# What does this EthD-domain surface ask of a helical minibinder?

The difficulty at this site is that it is greasy in the middle and charged at the edges. The target is an EthD domain-containing protein from Leotiomycetes, and the patch in question is built from its helices, a strand edge and a loop. A binder has to bury oily side chains in the centre while matching positive charge on one side and negative charge on the other. Everything below, structures and outcomes alike, was computed; nothing was measured in an assay.

Target sequence: MPALITLLYPAVEFDLDYYLNSHMKLVQEKWGKSGLRSWSVTKLDPSSGNIAQCSLVWDSVEAFQNAVTSEVGASVMADIANYTKGKPSTIVGEIVGTS

Starting binder sequence (82 residues): NEYEKIRRAMEYMFDMMEQLLKQKIKDRKLVERLVEEFRKKFSNVPPENLKKEFRKMFKDGREILKEAREIEKERRRRRRNQ

Predicted structure:
């Protein structure tokens, strides 16, 4: 079952240019061969409480679990402080239908 | 500073582990206990040890997820035999 990982970034200081041009390149470098299929970044209306969303499609929840508990991704986790003062909310789910 | 960046990453890892355990384990009290044990292990780390303990979090998190798989396998086996 493919997995969808949703990250919601709170409407506090958030550097979208750094996120797209540096952080997501780091994500692709570190996890691109570990089962990450695709990603998209959505700019949100801050009135919702969040200013940005990242959607990651992985081969499976297991593939995501293995990647996120691997030291290979330690720099990805440490990079959060370079683009936001907030703590992202993470939602893990299985994709059970598509068009 | 660098230490603050690592501390923030560790806080995110605590939340991540909770979400991953909820995917594996239906027993909410067990999830809470495993998360609390994980938090206790990596709380109050002095700055000189932060990088080492952060690296260890990945290994220990992986082992906890393996344990969660075995707990769920045993639960399913017991239900099948009842």
């Amino acid at each position: 079952m493919p997995a969808l990982i949703t990250l919601l970034y709170p409407a506090v200081e958030f550097d979208l240019d750094y996120y797209l041009n540096s952080h997501m390149k780091l994500v692709q470098e570190k996890w691109g061969k570990s089962g990450l299929r695709s990603w998209s970044v959505t700019k949100l209306d801050p009135s919702s409480g969040n200013i940005a969303q990242c959607s990651l499609v992985w081969d499976s929840v297991e593939a995501f679990q293995n990647a996120v508990t691997s030291e290979v991704g330690a720099s990805v986790m440490a990079d959060i402080a370079n683009y936001t003062k907030g703590k992202p909310s993470t939602i893990v789910g299985e994709i059970v239908g598509t068009s | 500073n660098e230490y603050e960046k690592i501390r923030r990453a560790m806080e995110y890892m605590f939340d991540m582990m909770e979400q991953l355990l909820k995917q594996k384990i239906k027993d909410r009290k067990l999830v809470e206990r495993l998360v609390e044990e994980f938090r206790k292990k990596f709380s109050n780390v002095p700055p000189e040890n932060l990088k080492k303990e952060f690296r260890k979090m990945f290994k220990d998190g992986r082992e906890i997820l393996k344990e969660a798989r075995e707990i769920e396998k045993e639960r399913r086996r017991r239900r099948r035999n009842q």

On the target, Phe64, Val68, Ala74, Met77 and Ala81 supply much of the greasy surface. Lys85 and Lys87 sit in a loop at one edge, Glu62 and Glu71 lie on the helical side, and Val92 belongs to a strand. The binder covers this with helix 1 (Lys5 to Gln23) and helix 3 (Phe54 to Arg69). Each variant below was built on the working design, meaning the best one so far, which at first was the starting binder.

## A9F and M16Y

The complex formed by the target and the binder bearing A9F and M16Y was predicted to be much looser than with the working design, which stayed as it was. Both positions are on helix 1. Ala9 had touched target Met77, and Met16 had packed on target Phe64, Val68 and Thr90. With both side chains swapped for aromatics, the prediction could not settle on how the proteins dock, so there are no new contacts to read. Added bulk along a close-fitting helix may be the reason, but the two changes were not separated.

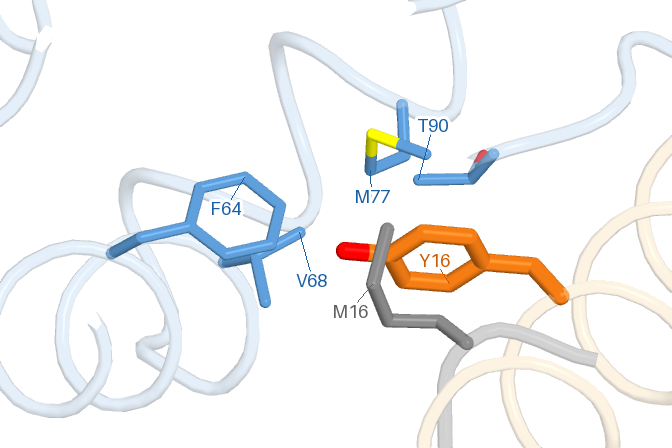
Close-up of M16Y, with the old side chain in gray, the new one in orange and the target's Phe64, Val68, Met77 and Thr90 in blue. Dashes in these pictures mark polar contacts in a single prediction; the discussion ignores those that don't recur across predictions.

## A9V, R62I and L65F

This triple variant's engagement with the target was predicted to fade badly, and the working design was kept. Val9 moved its contact from target Met77 to Ala78 and Ala81. On helix 3, Arg62 had hydrogen-bonded through its side chain to the backbone of target Asn66; Ile62 kept only a faint touch on Thr69. Phe65 likewise had little hold on target Gln65, where Leu65 had packed. Binder Arg8 also lost its bond to the Gly86 backbone. One plausible factor is that isoleucine cannot replace arginine's polar contact, though three changes came together.

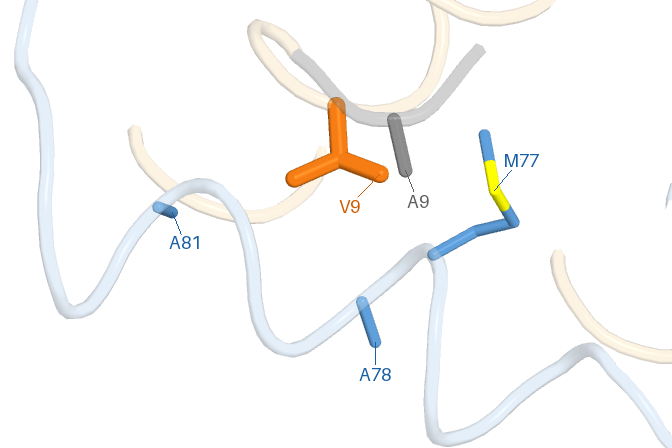
Close-up of A9V beside the target's Met77, Ala78 and Ala81.

## K5R and L20I

Predicted binding affinity following K5R and L20I turned out about unchanged, so neither change was carried forward. Arg5 still packed on target Ala81 but lost the hydrogen bond Lys5 had made to Asn82. Ile20 held on to target Phe64 and Gln65 and added Val68. Both changes keep the character of the side chain, positive for positive and aliphatic for aliphatic, which probably explains the small effect.

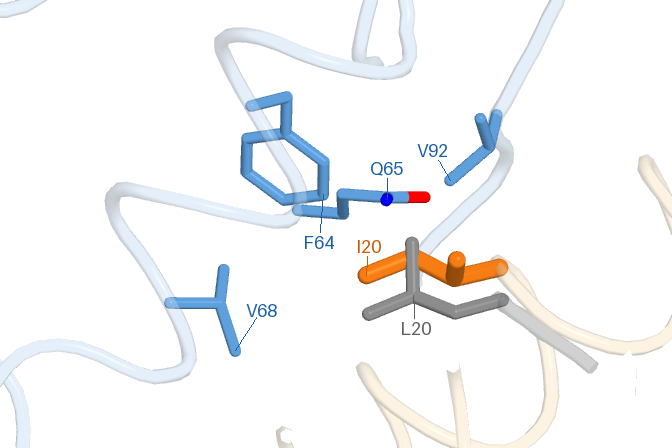
Close-up of L20I beside the target's Phe64, Gln65, Val68 and Val92.

## M16T and R62Q

The effect of M16T and R62Q on predicted binding was roughly neutral, and the working design stood. Thr16 kept target Phe64 and Val68 but let go of Thr90. Gln62 exchanged the bond to the Asn66 backbone for one to the Thr69 backbone. Glutamine is still polar enough to hydrogen-bond, which may be why losing arginine's charge cost little here.

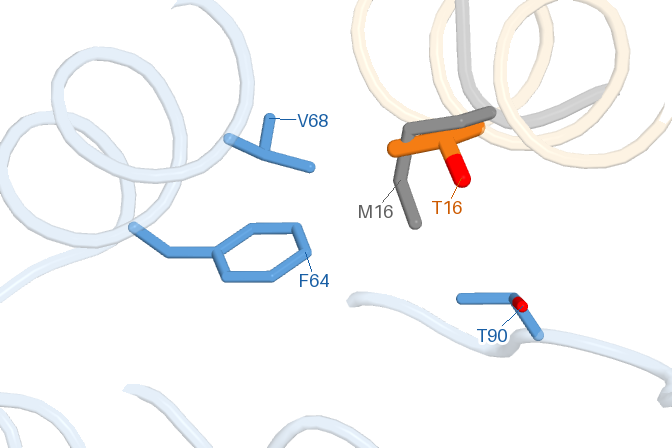
Close-up of M16T beside the target's Phe64, Val68 and Thr90.

## R8Y, F54I and R62K

What was modelled in this case was R8Y with F54I and R62K, and it appeared to leave binding about as it was; the working design did not change. Arg8, near the start of helix 1, had packed on target Ala81 and Lys85 and hydrogen-bonded to the backbone of Thr84 and Gly86. Tyr8 kept the Gly86 bond and packed on Ile80 and Ala81. Ile54 still covered target Ala74, and Lys62 still packed on Thr69. Each replacement retained part of the old contact, which fits the flat result.

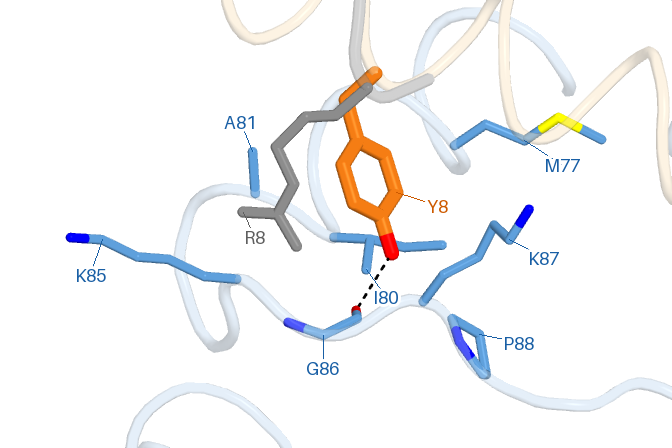
Close-up of R8Y beside the target's Met77, Ile80, Ala81, Lys85, Gly86, Lys87 and Pro88.

## L20H, R55E and F58M

The predicted binding call for L20H, R55E and F58M against the target was a loss, and a large one, so the working design was retained. Leu20 had packed on target Phe64 and Gln65. Arg55 had formed a salt bridge with target Glu71, and Phe58 had spread over Val68, Thr69, Ser70, Glu71 and Ala74. No dependable docking emerged with the new residues. R55E would place a negative charge where the binder had faced a glutamate, a likely source of repulsion, but the other two changes may share the blame.

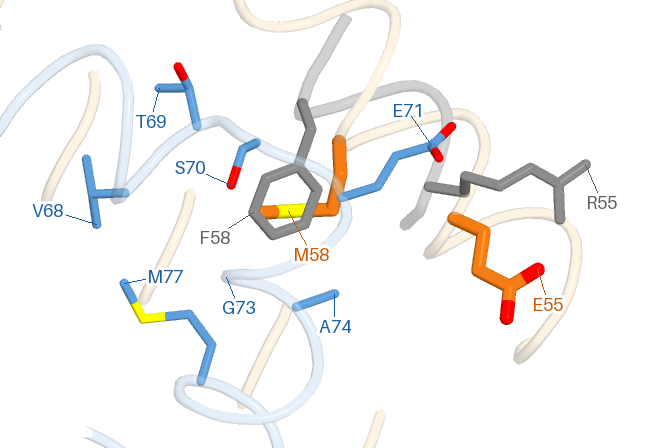
Close-up of F58M and R55E beside the target's Val68, Thr69, Ser70, Glu71, Gly73, Ala74 and Met77.

## A9G, Q19K and L20M

The complex formed by the target and the binder bearing A9G, Q19K and L20M was predicted to be far looser than with the working design, which was left alone. Ala9 had packed on target Met77, Gln19 had only grazed Thr90 and Val92, and Leu20 had covered Phe64 and Gln65. The modelled complex was too uncertain to show what replaced those contacts. None of the three substitutions looks drastic, so the size of the drop remains unexplained.

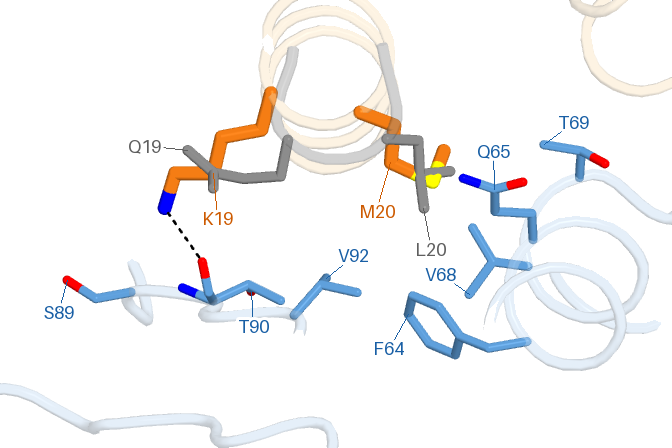
Close-up of L20M and Q19K beside the target's Phe64, Gln65, Val68, Thr69, Ser89, Thr90 and Val92.

## K5L and L20F

The K5L and L20F variant's engagement with the target was predicted to fade severely, and the working design carried on. Lys5 had combined packing on target Ala81 with a hydrogen bond to Asn82, a bond leucine's side chain cannot make. Phe20 is bulkier than the leucine that sat against Phe64 and Gln65. Either could matter, but the binder had no reliable placement from which to judge.

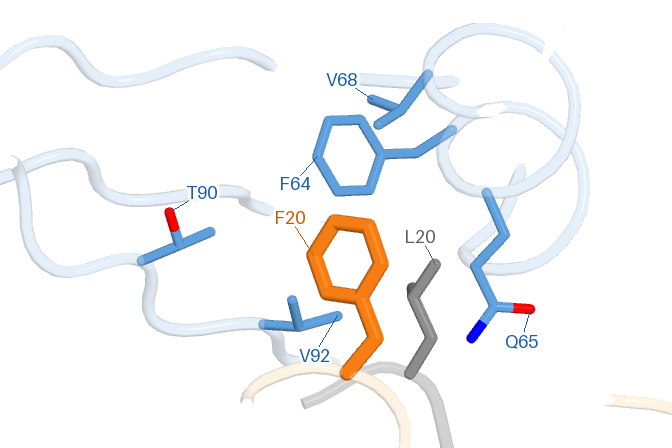
Close-up of L20F beside the target's Phe64, Gln65, Val68, Thr90 and Val92.

## K5N, R8A and M16R

Predicted binding affinity following K5N, R8A and M16R turned out much lower, and none of the changes was adopted. Alanine at 8 removes the side chain that had reached target Lys85 and the loop backbone, while M16R puts a charge where methionine had packed on Phe64 and Val68. Burying that charge against a greasy surface is probably costly. With the docking unresolved, the three effects cannot be divided.

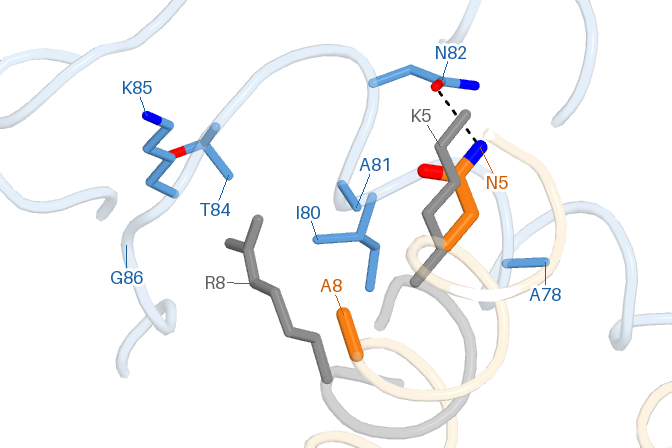
Close-up of R8A and K5N beside the target's Ala78, Ile80, Ala81, Asn82, Thr84, Lys85 and Gly86.

## A9T and R69A

The effect of A9T and R69A on predicted binding was close to neutral, and the working design remained. Thr9 kept target Met77 and added Ala78. On helix 3, Ala69 gave up the salt bridge Arg69 had made with target Glu62 and found no steady contact instead. That bridge may therefore contribute little, unless the threonine made up for its loss.

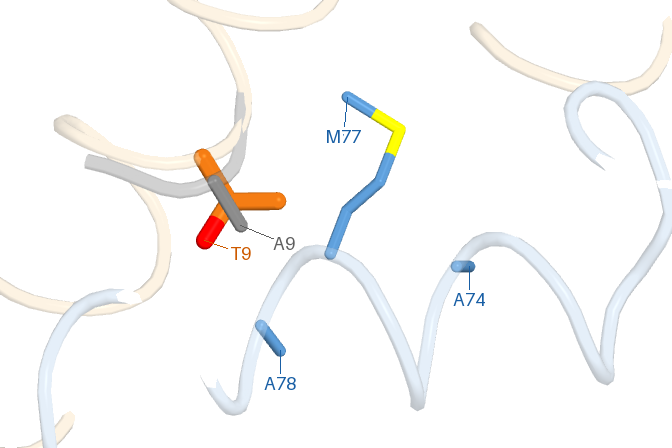
Close-up of A9T beside the target's Ala74, Met77 and Ala78.

## D15R, M16Q and F58M

What was modelled here was D15R with M16Q and F58M, and it appeared to impair binding to the target heavily; the working design was kept. Asp15 had paired with target Lys87, so arginine there sets positive against positive. Met16 and Phe58 had both supplied greasy contact, including on target Val68. The charge clash is a reasonable suspect, but no trustworthy arrangement of the complex was available to confirm it.

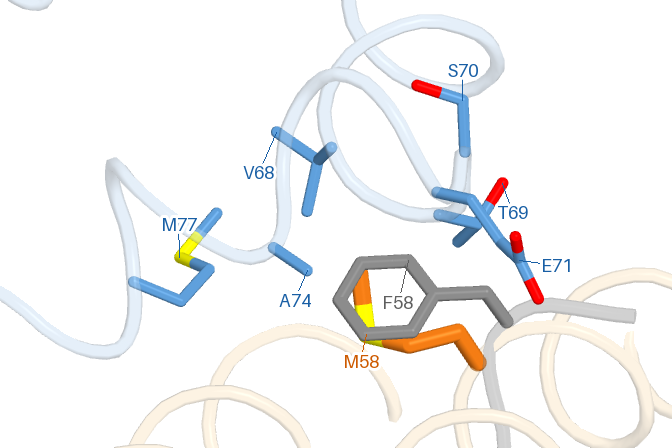
Close-up of F58M beside the target's Val68, Thr69, Ser70, Glu71, Ala74 and Met77.

## M16Q and R69H

The predicted binding call for M16Q and R69H against the target was a plain loss, and the working design was unchanged. Gln16 stayed on target Val68 and Thr90 but dropped Phe64. His69 made no steady contact, so the bridge to Glu62 went too. A polar glutamine is probably a poorer partner for the phenylalanine than methionine, though R69H may also have contributed.

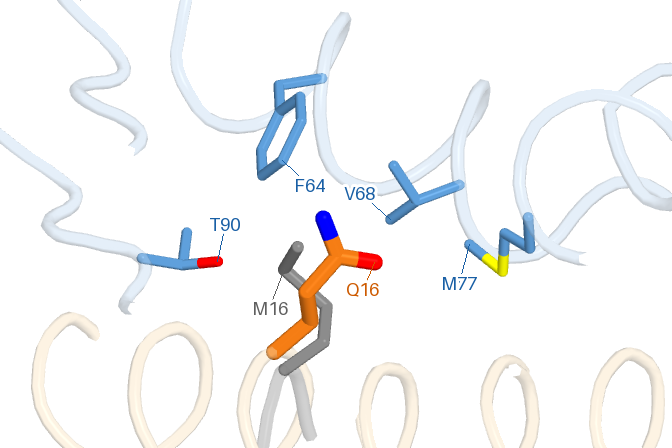
Close-up of M16Q beside the target's Phe64, Val68, Met77 and Thr90.

## Q23F and K73E

The complex formed by the target and the binder bearing Q23F and K73E was predicted to be tighter than with the working design, so both changes were carried forward. Gln23, near the end of helix 1, had packed on target Val92 and hydrogen-bonded to its backbone. Phe23 lost that bond but packed on Val61, Val92, Gly93 and Glu94. Residue 73 made no steady contact before or after. The broader greasy contact at 23 is the likelier reason, although K73E was not tested separately.

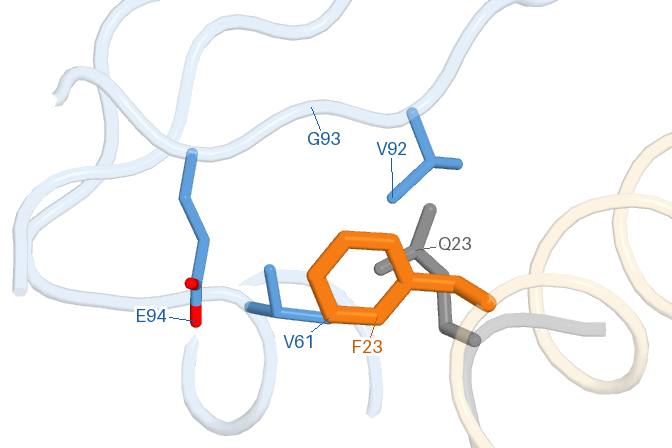
Close-up of Q23F beside the target's Val61, Val92, Gly93 and Glu94.

## A9F, L20I and R39Y

Set against the new working design, this triple variant's engagement with the target was predicted to fade, and it was not adopted. Phe9 packed on target Met77 and Ala78, and Ile20 traded Val92 for Val68. R39Y, on helix 2, removed a positive charge lying near target Lys87. Yet Lys5 lost its bond to Asn82 and Arg69 its salt bridge with Glu62. Those polar losses may outweigh the added packing, but which change caused them is unclear.

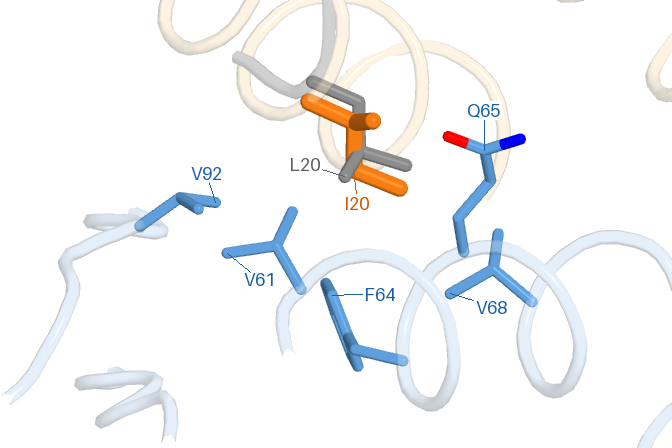
Close-up of L20I beside the target's Val61, Phe64, Gln65, Val68 and Val92.

## Y12V, M13H and G61Q

Predicted binding affinity following Y12V, M13H and G61Q turned out lower, leaving the working design in place. Tyr12 had packed on target Leu7, Met77 and Pro88; Val12 kept the last two, gained Ile80 and lost Leu7. His13 hydrogen-bonded to the Val68 backbone and packed on Met77, while Gln61 barely made contact. Nearby, Met16 came off Phe64 and Val68, and Phe58 came off Val68. That loss of greasy contact probably hurt, whichever change set it off.

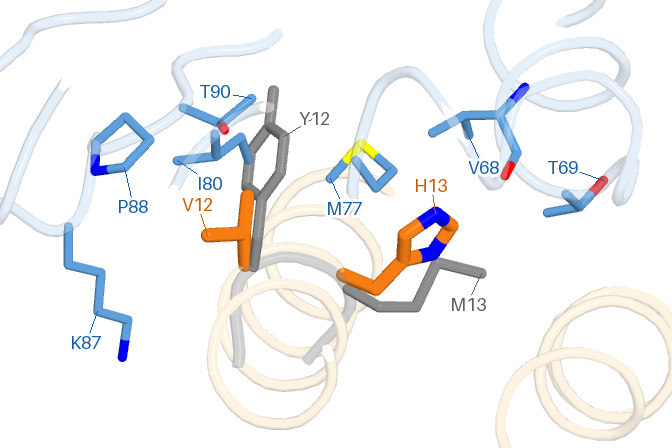
Close-up of Y12V and M13H beside the target's Val68, Thr69, Met77, Ile80, Lys87, Pro88 and Thr90.

## R8F and L65V

The effect of R8F and L65V on predicted binding was about neutral, and neither was kept. Phe8 gave up arginine's bonds to the Thr84 and Gly86 backbone but packed on Ile80, Ala81, Lys85, Gly86 and Lys87. Val65 still covered target Gln65. Wider packing may have paid for the lost hydrogen bonds.

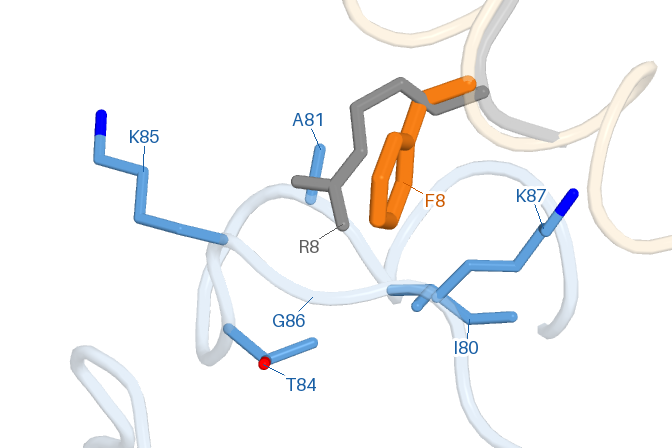
Close-up of R8F beside the target's Ile80, Ala81, Thr84, Lys85, Gly86 and Lys87.

## A9G, M16V and R55L

What was modelled in this case was A9G with M16V and R55L, and it appeared to enhance binding to the target; all three changes joined the working design. On paper the contacts shrank: Gly9 only brushed target Met77 and Ala78, and Val16 kept Phe64 but not Val68 or Met77. Leu55 still packed on Glu71 without arginine's salt bridge, and Arg62 formed one with Glu71 instead. That replacement bridge may help, but the contacts do not fully account for the gain, and no single change can claim it.

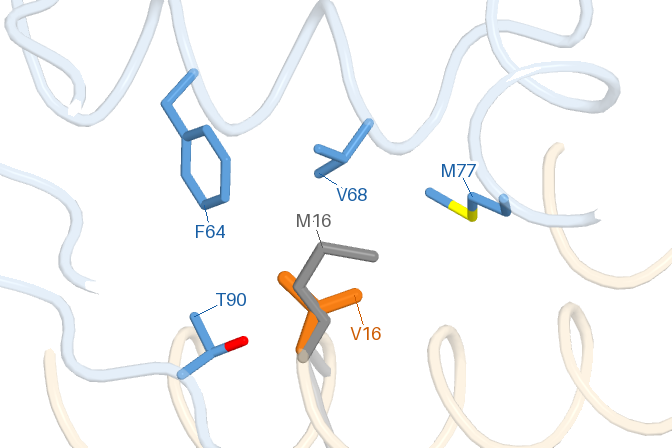
Close-up of M16V beside the target's Phe64, Val68, Met77 and Thr90.

## E11Q and F23V

The predicted binding call for E11Q and F23V against the target was essentially no change, so the working design kept Glu11 and Phe23. Val23 held only target Val92, giving up Val61, Gly93 and Glu94. Gln11 lost a faint touch on Lys87, while Asp15 gained a salt bridge with that lysine. This new charge pairing may have balanced the smaller side chain at 23.

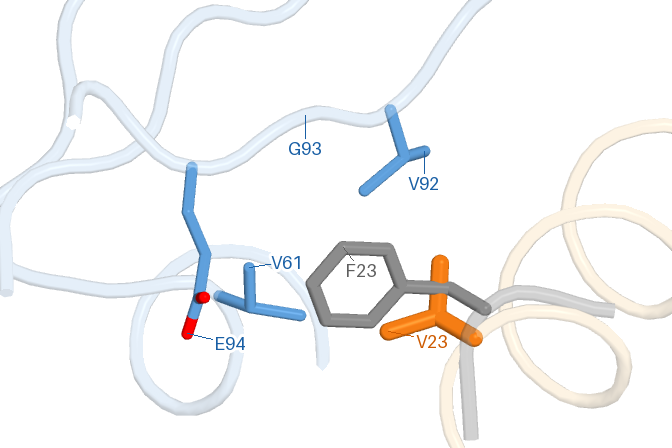
Close-up of F23V beside the target's Val61, Val92, Gly93 and Glu94.

## R8H and F23Y

The complex formed by the target and the binder bearing R8H and F23Y was predicted to be about as tight as with the working design, which was left as it stood. His8 kept the packing on target Ala81 and Lys85 and the bond to the Gly86 backbone, but not the one to Thr84. Tyr23 stayed on Val61, Val92 and Glu94 and added a hydrogen bond to Glu94. Both residues preserved most of the earlier contact, consistent with a level result.

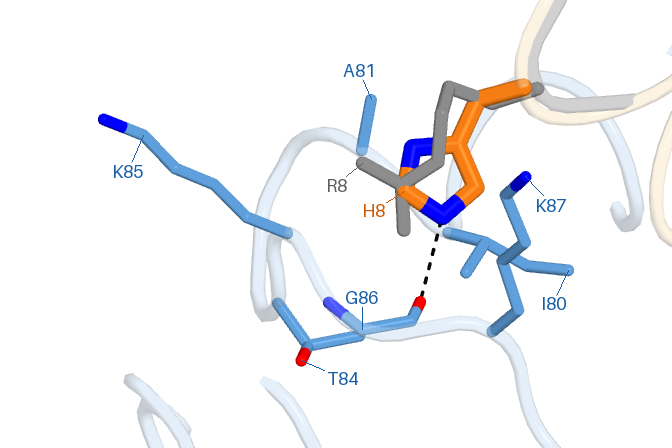
Close-up of R8H beside the target's Ile80, Ala81, Thr84, Lys85, Gly86 and Lys87.

## The best design overall

The best predicted design carries Q23F, K73E, A9G, M16V and R55L on the starting binder, and it was predicted to bind better than that start.

Best binder sequence: NEYEKIRRGMEYMFDVMEQLLKFKIKDRKLVERLVEEFRKKFSNVPPENLKKEFLKMFKDGREILKEAREIEEERRRRRRNQ

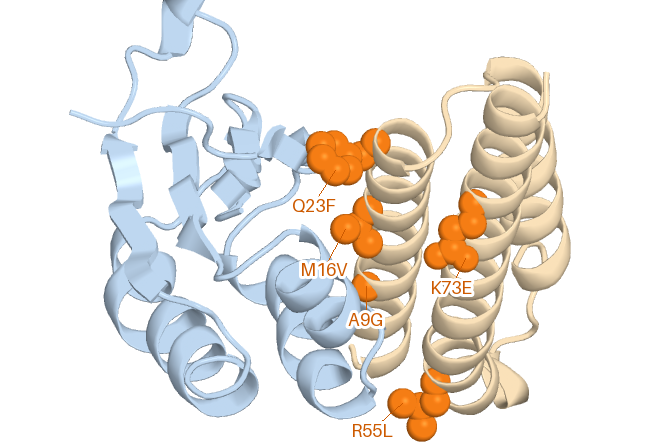
The whole complex, with the target in pale blue, the binder in pale orange and the side chains that differ from the start as orange spheres.

## What this target wants from a binder

The predictions favor a greasy stripe along helix 1, meeting target Phe64, Met77 and Val92. Position 16 accepted valine in a gain and threonine in a neutral variant, while tyrosine, glutamine and arginine appeared only in losses. Position 20 seems to want a branched aliphatic: leucine stayed throughout, and isoleucine was neutral once and part of a loss once. At 23, phenylalanine arrived with a gain, and valine and tyrosine then held level, so greasy contact with Val92 seems to matter more than one exact shape.

Position 9 is best kept small, though tentatively. Phenylalanine and valine came only with losses, threonine was neutral, and glycine appeared in both a large loss and a gain.

At the lysine-bearing loop, position 8 tolerated tyrosine, phenylalanine and histidine, so reach appears to count more than charge; alanine came with a large loss. Asp15 suits the neighbouring Lys87, and reversing its charge looks risky.

On helix 3, Phe58 offers broad contact, and both variants with methionine there failed badly in company. Position 62 favors a polar side chain, since glutamine and lysine were neutral and isoleucine fell in a heavy loss. Position 55 accepted leucine, while glutamate facing target Glu71 is best avoided. Most of these changes were made together, so each lesson is a lead to test singly, not a rule.